# Designing a minibinder against a PPOX class enzyme

The target is a PPOX class probable F420-dependent enzyme of the Rv3369 family, from Actinomycetes.

Target sequence: MDTTLGDRLERERNAWLCTVRPDGSPHVTPVWFVYRENTWWIGSSERNRKVRNMINDPRVSLALEDGMAPVVAEGLATVHEGDFPEDVVAAFAAKYDGWDVTETWAGEGARVLVEVRMTKWLLSGVAQ

Starting binder sequence: MTRKSNLSPAENVAFFREAAPMGRRFHEEYRQGRTLAELKAEFRAAYAAEYDAETIDDTFDDVLDFRP

Computed backbone of the complex, before any changes:
Amino acid sequence: MDTTLGDRLERERNAWLCTVRPDGSPHVTPVWFVYRENTWWIGSSERNRKVRNMINDPRVSLALEDGMAPVVAEGLATVHEGDFPEDVVAAFAAKYDGWDVTETWAGEGARVLVEVRMTKWLLSGVAQ
Amino acid sequence: MTRKSNLSPAENVAFFREAAPMGRRFHEEYRQGRTLAELKAEFRAAYAAEYDAETIDDTFDDVLDFRP
């Protein structure tokens, strides 16, 4: 066995995040993430559609990209403004070539860190 | 003239894919001194004929967020 679910979550750079719009329809967008101890962490800004959706309705789904070894998860989001855990910030930098997940651009609005606590693995396949 | 709104997941993915190269260029241009207001105005101008304003702004925020 040369790949596990944990190894995929550590190495794979992109996930699809599905959030619920105020009218109940889905919004789906790619995100960068780190996964630690049953939790997905995603950096974004307070004005972003996905962040506004998660504040209104915390239910989310996440999927990795490879449908031949599908990983699909459900969780509940909490949006944090400020006071970003140092270990999470370091994990983003380690995974994404030094990226500072807390960096704010002028006019962007406040950076947020989204904590998605896992409630269910729908598919947790391992590449064959 | 019909502008798309309330995109399905497939439509959102298609628009994101179409816009992603511009988003990557915008990251570089921001580092070189362009403002978010200038970048957003260019993005809106590029897509105003095809999508409504809310859809354009949501996708702008998504592509801006996806890559440093």
């Amino acid at each position: 066995m040369d790949t596990t679910l944990g190894d995929r979550l550590e190495r794979e750079r992109n996930a699809w995040l599905c959030t619920v719009r105020p009218d109940g329809s889905p919004h789906v967008t790619p995100v960068w993430f780190v996964y630690r101890e049953n939790t997905w962490w995603i950096g974004s800004s307070e004005r972003n559609r996905k962040v506004r959706n998660m504040i209104n309705d915390p239910r989310v789904s996440l999927a990795l990209e490879d449908g031949m070894a599908p990983v699909v998860a459900e969780g509940l989001a909490t949006v944090h403004e400020g006071d970003f855990p140092e270990d999470v910030v370091a994990a983003f930098a380690a995974k994404y070539d030094g990226w500072d997940v807390t960096e704010t651009w002028a006019g962007e609005g406040a950076r947020v860190l989204v904590e998605v606590r896992m409630t269910k693995w729908l598919l947790s396949g391992v590449a064959q | 003239m019909t502008r798309k709104s309330n995109l399905s997941p497939a439509e959102n993915v298609a628009f994101f894919r179409e816009a992603a190269p511009m988003g990557r260029r915008f990251h570089e241009e921001y580092r070189q001194g362009r403002t978010l207001a200038e970048l957003k105005a260019e993005f809106r101008a590029a897509y105003a004929a095809e999508y409504d304003a809310e859809t354009i702004d949501d996708t702008f925020d998504d592509v801006l967020d996806f890559r440093p």

All structures and binding outcomes here are computed predictions, not measurements.

## Arg3Pro + Asn12Gln

Problem: What do a loop proline and a longer amide in helix 1 do for the binder?

Solution: The variant is predicted to bind much more tightly and becomes the parent sequence. Asn12 only grazes the target, whereas Gln12 hydrogen-bonds to the backbone of target Pro26 and Val28. Position 3 makes no lasting contact either way, so glutamine's extra reach is the likelier cause.

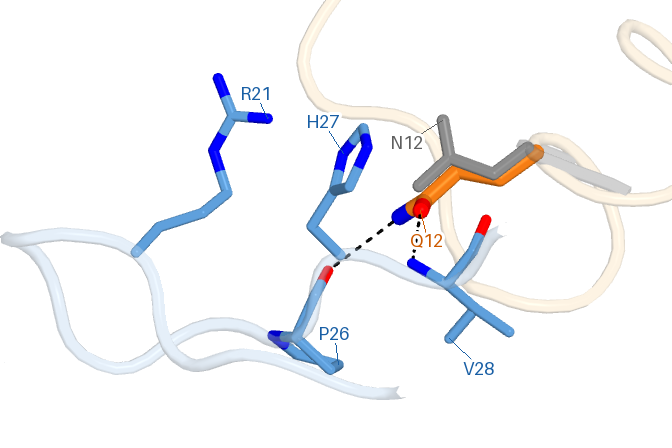
Asn12Gln, with the old side chain gray, the new one orange, and target Arg21, Pro26, His27 and Val28 blue. These views use one predicted model apiece and draw its polar contacts as dashes; the text counts only contacts that most of the models share.

## Met22Arg + His27Lys

Problem: How does helix 1 fare with more positive charge?

Solution: The pair is predicted to be beneficial and is carried into the parent sequence. Binder Lys27 rests against target Trp105, as the histidine does, and position 22 has no stable partner before or after. The contacts do not explain the gain.

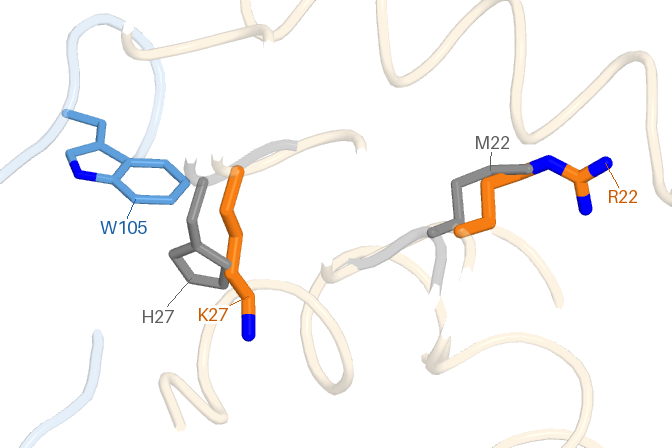
His27Lys and Met22Arg, with target Trp105.

## Gln12Lys + Val13Glu

Problem: What if these helix 1 neighbours take opposite charges?

Solution: Binding is far less likely, by the model, and the parent stays. Its Gln12 bonds to the target backbone and its Val13 packs against target Trp16. Charges may suit neither site, but the variant cannot be placed reliably.

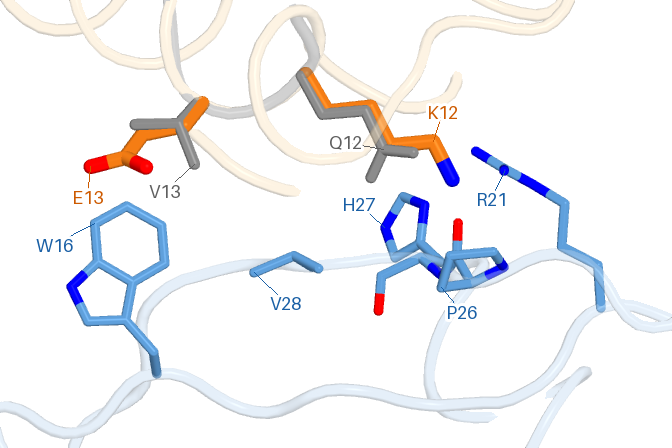
Gln12Lys + Val13Glu laid onto the parent's pose, with target Trp16, Pro26 and Val28.

## Ala48Ser + Arg67Phe

Problem: What follows from a serine in helix 2 and an aromatic ring in the tail loop?

Solution: Predicted binding is weaker, so neither is kept. Binder Arg67 lies against target Trp99 and Trp105, hydrogen-bonds to the Glu103 backbone and forms a salt bridge with Glu108. Phe67 holds none of these, which probably outweighs polar contacts gained elsewhere. Position 48 stays out of the interface.

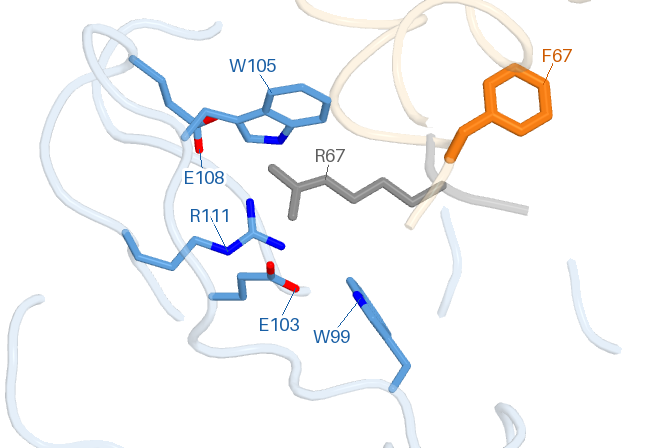
Arg67Phe, with target Trp99, Glu103, Trp105 and Glu108.

## Pro9Tyr + Arg67Val

Problem: How about tyrosine in helix 1 and a small, branched tail residue?

Solution: The pair is predicted to be deleterious and is dropped. Binder Pro9 touches target Pro26 and Val28, while Tyr9 keeps only Val28. Val67, short and uncharged, loses the arginine's contacts. Either loss could matter.

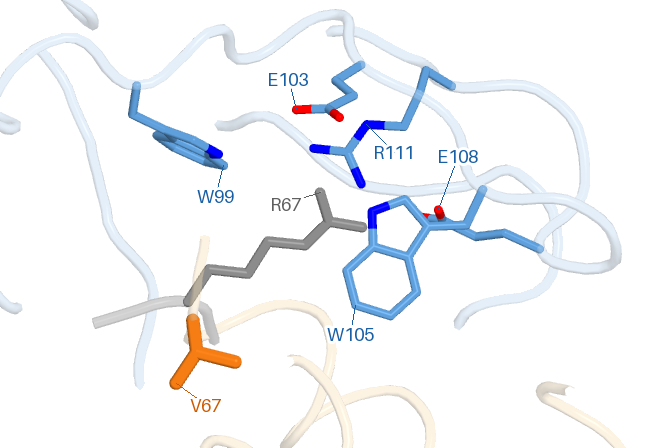
Arg67Val, with target Trp99, Trp105 and Glu108.

## Tyr30Ile + Phe66Leu

Problem: What happens when rings in helix 1 and the tail become aliphatic?

Solution: The variant is less likely to bind, by the model, and is set aside. Binder Ile30 still meets target Trp105 but lacks tyrosine's hydrogen bond to the Ala106 backbone. Leu66 retains target Pro30, Val31 and Trp32 but loses Asn14. New contacts from binder Asp62 and Leu64 apparently fail to compensate.

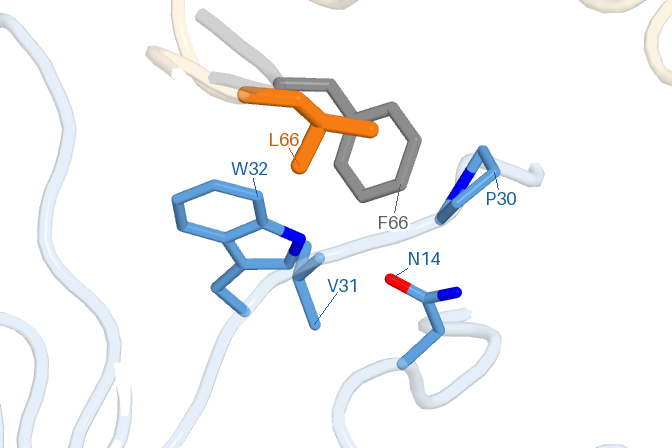
Phe66Leu, with target Asn14, Pro30, Val31 and Trp32.

## Gln12His + Val13Ala

Problem: How does helix 1 respond to an imidazole beside a smaller residue?

Solution: The pair is predicted to be highly damaging, and the parent stands. His12 trades glutamine's backbone bonds for packing and hydrogen bonding with target Arg21, seemingly a poor exchange. Ala13 still touches target Trp16, though its smaller size may also count.

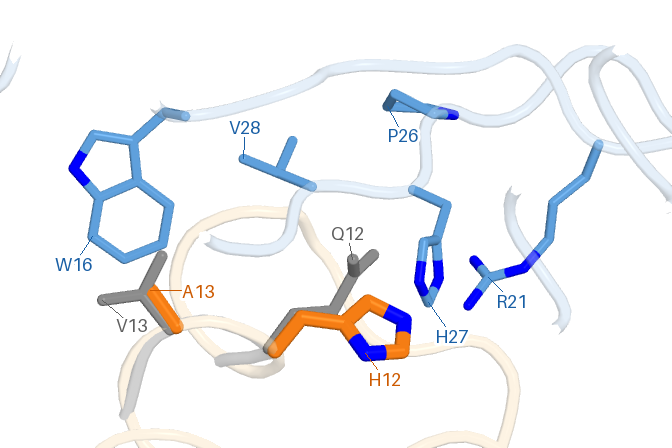
Gln12His + Val13Ala, with target Trp16, Arg21, Pro26 and Val28.

## Arg31Phe + Phe66Asp

Problem: What if helix 1 takes a ring and the tail an acid?

Solution: Modelled binding is far weaker, so both are discarded. In the parent, Arg31 only brushes target Trp105, while Phe66 covers a largely nonpolar patch including target Pro30, Val31 and Trp32. A carboxylate probably suits that patch poorly, though the variant has no dependable pose.

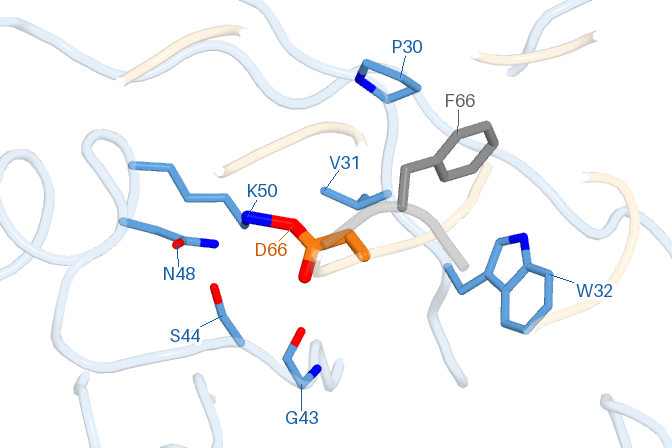
Phe66Asp, with target Pro30, Val31, Trp32 and Lys50.

## Phe16Met + Asp61Leu

Problem: What comes of methionine in helix 1 and leucine in helix 3?

Solution: The variant is much less likely to bind, by the model, and is not kept. Met16 retains target Pro30. Leu61 packs against target Arg47, Asn48 and Glu108 but loses the backbone hydrogen bond to Asn48. Although other contacts form, binder Gln12 loses its bonds and Lys27 leaves target Trp105, suggesting a wider disturbance.

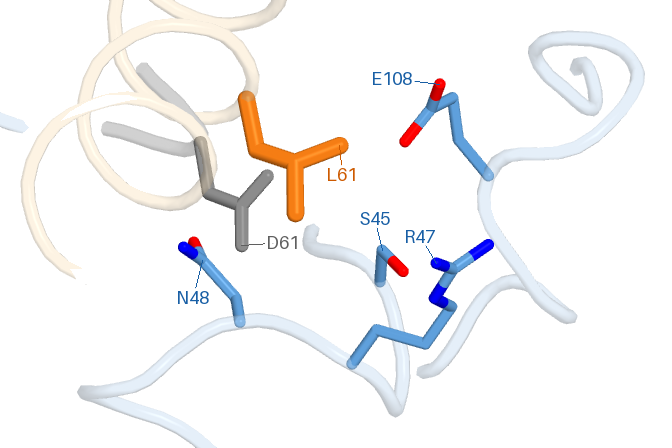
Asp61Leu, with target Ser45, Arg47, Asn48 and Glu108.

## Pro3Arg + Gln12Arg

Problem: What if arginine returns to the opening loop and also enters helix 1?

Solution: The pair is predicted to be strongly deleterious, leaving the parent unchanged. Position 3 remains unengaged. Arg12 gives up the backbone bonds, instead bonding and packing with target His27 while approaching target Arg21, where like charges may repel.

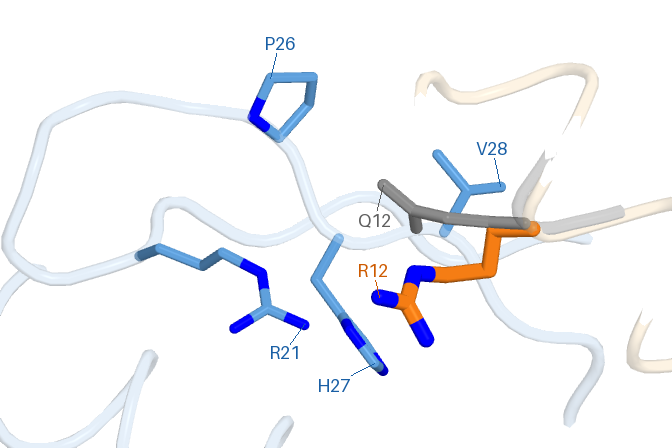
Gln12Arg, with target Arg21, Pro26, His27 and Val28.

## Phe16Leu + Leu64Tyr

Problem: How does trading a ring in helix 1 for one in helix 3 turn out?

Solution: The variant is predicted to bind much more weakly and is dropped. Leu16 keeps target Pro30, and Tyr64 packs against target Trp105 and Glu108, where leucine only skims Trp105. Binder Asp61 stops packing against target Asn48, but the contacts hardly explain so large an effect.

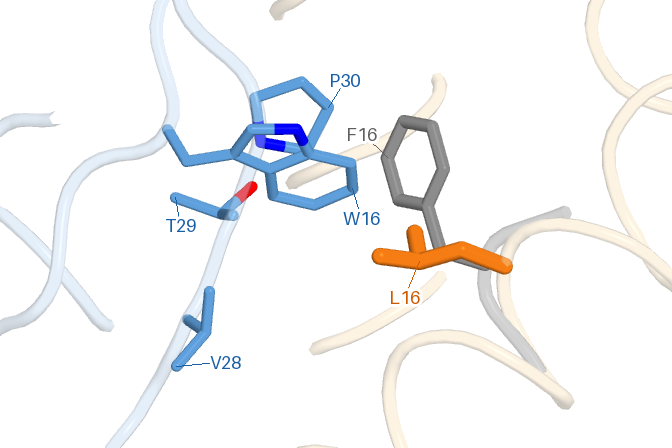
Phe16Leu, with target Trp16, Val28, Thr29 and Pro30.

## Gln12Tyr + Asp58Glu

Problem: What about tyrosine in helix 1 with a longer acid in helix 3?

Solution: By the model, binding is far less likely, so the parent remains. Its Asp58 forms salt bridges with target Arg49 and Arg52. Glutamate may alter their geometry, and tyrosine may be too bulky to copy glutamine's backbone bonds. Without a reliable pose, both ideas are tentative.

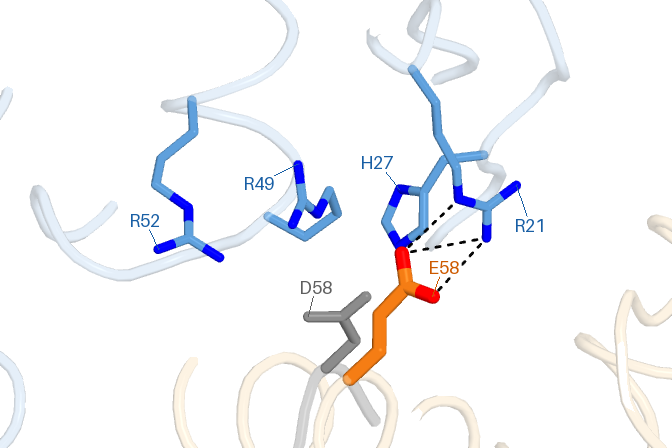
Asp58Glu, with target Arg21, His27, Arg49 and Arg52.

## Phe16Lys + Arg67Phe

Problem: What if helix 1 takes a positive charge and the tail a ring?

Solution: The pair is predicted to be severely damaging and is not retained. Lys16 leaves target Pro30 to touch Thr29 and bond to the Val28 backbone, perhaps a poor substitute for nonpolar packing. Phe67 again forfeits the arginine's contacts.

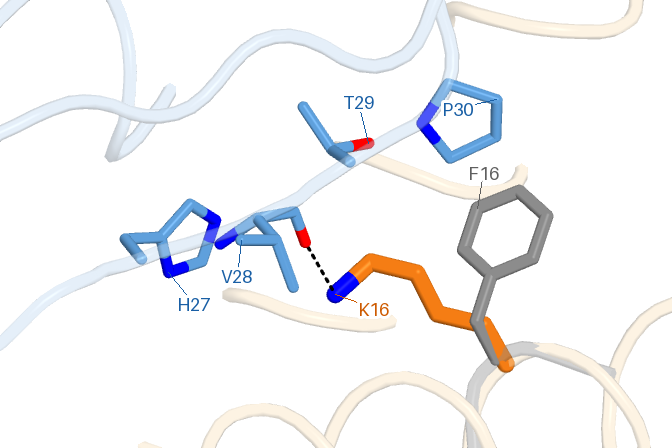
Phe16Lys, with target His27, Val28, Thr29 and Pro30.

## Glu54Gln + Arg67Lys

Problem: How do conservative substitutions in helix 3 and the tail fare?

Solution: The variant is predicted to bind more weakly and is set aside. Neutral Gln54 loses the salt bridge to target Arg49. Lys67 keeps only arginine's proximity to positive target Arg111, suggesting that charge alone cannot replace the flat guanidinium group.

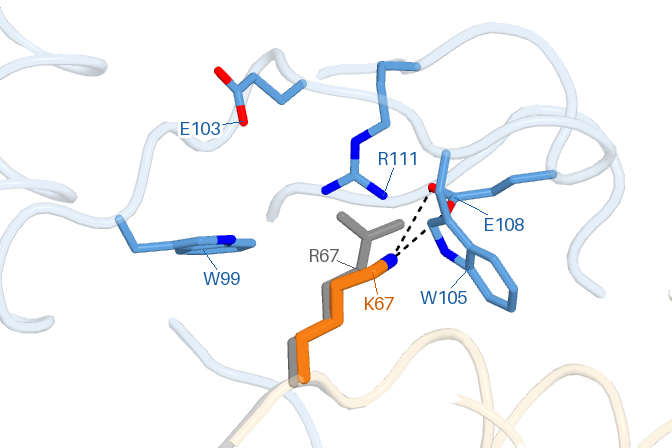
Arg67Lys, with target Trp99, Trp105, Glu108 and Arg111.

## Gln12Thr + Pro68Asn

Problem: What do threonine in helix 1 and a terminal asparagine bring?

Solution: Predicted binding is much weaker, and neither is adopted. Thr12 merely grazes target His27 and Val28, probably being too short for the backbone bonds. Binder residue 68 moves from target Trp32 to Trp99, which may also contribute.

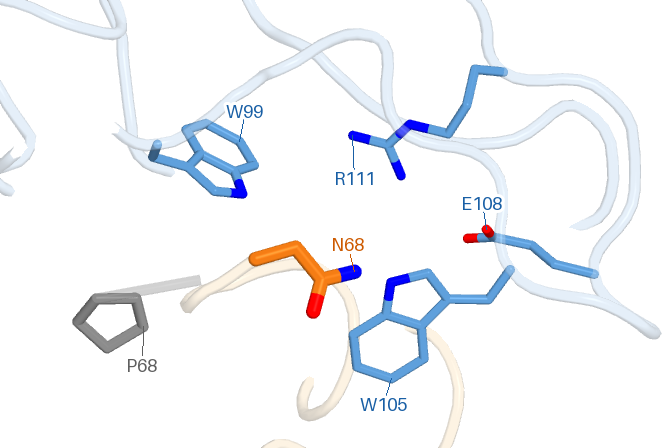
Pro68Asn, with the parent laid onto the new pose beside target Trp99 and Trp105.

## Leu36Met + Leu64His

Problem: What happens on replacing these leucines in helices 2 and 3?

Solution: The pair is predicted to be highly deleterious and is discarded. Binder Leu36 spans target Trp105, Gly107 and Glu108, whereas Met36 keeps only Trp105. His64, like leucine, makes only glancing contact, so lost packing at position 36 is a plausible cause.

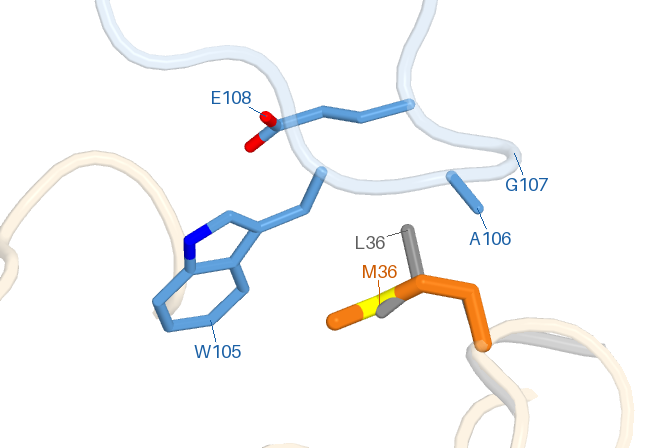
Leu36Met, with target Trp105, Ala106, Gly107 and Glu108.

## What the target wants

The best design carries Arg3Pro + Asn12Gln + Met22Arg + His27Lys. It is predicted to bind far more tightly than the start, with a confidently modelled interface.

Final binder sequence: MTPKSNLSPAEQVAFFREAAPRGRRFKEEYRQGRTLAELKAEFRAAYAAEYDAETIDDTFDDVLDFRP

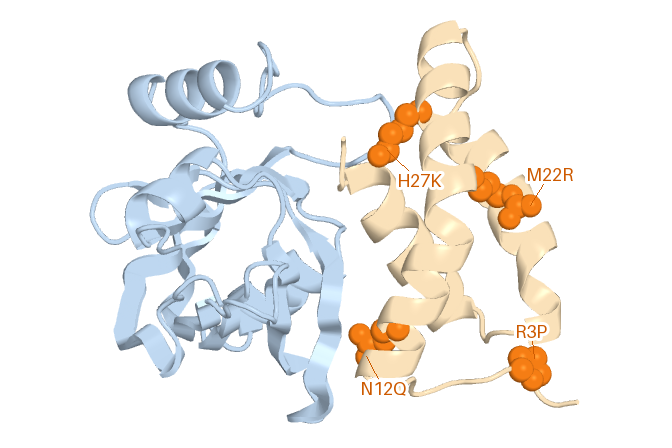
The final complex, with the target pale blue, the binder pale orange and substituted side chains as orange spheres.

Substitutions come in pairs throughout, so single-position preferences are inferences. The predictions favor glutamine at binder position 12, bonding to the target backbone, and arginine at 67, combining tryptophan packing with polar bonds. They favor nonpolar Pro9, Val13, Phe16 and Phe66 against the target surface around Trp16 and Pro26 to Trp32, with binder Lys27, Tyr30 and Leu36 around target Trp105. In helix 3, they favor keeping the acids that face target Asn48, Arg49, Lys50 and Arg52.

The predictions argue against shorter, aromatic or positive residues at binder position 12, against removing the rings at 16 and 66, and against replacing Arg67, even with lysine.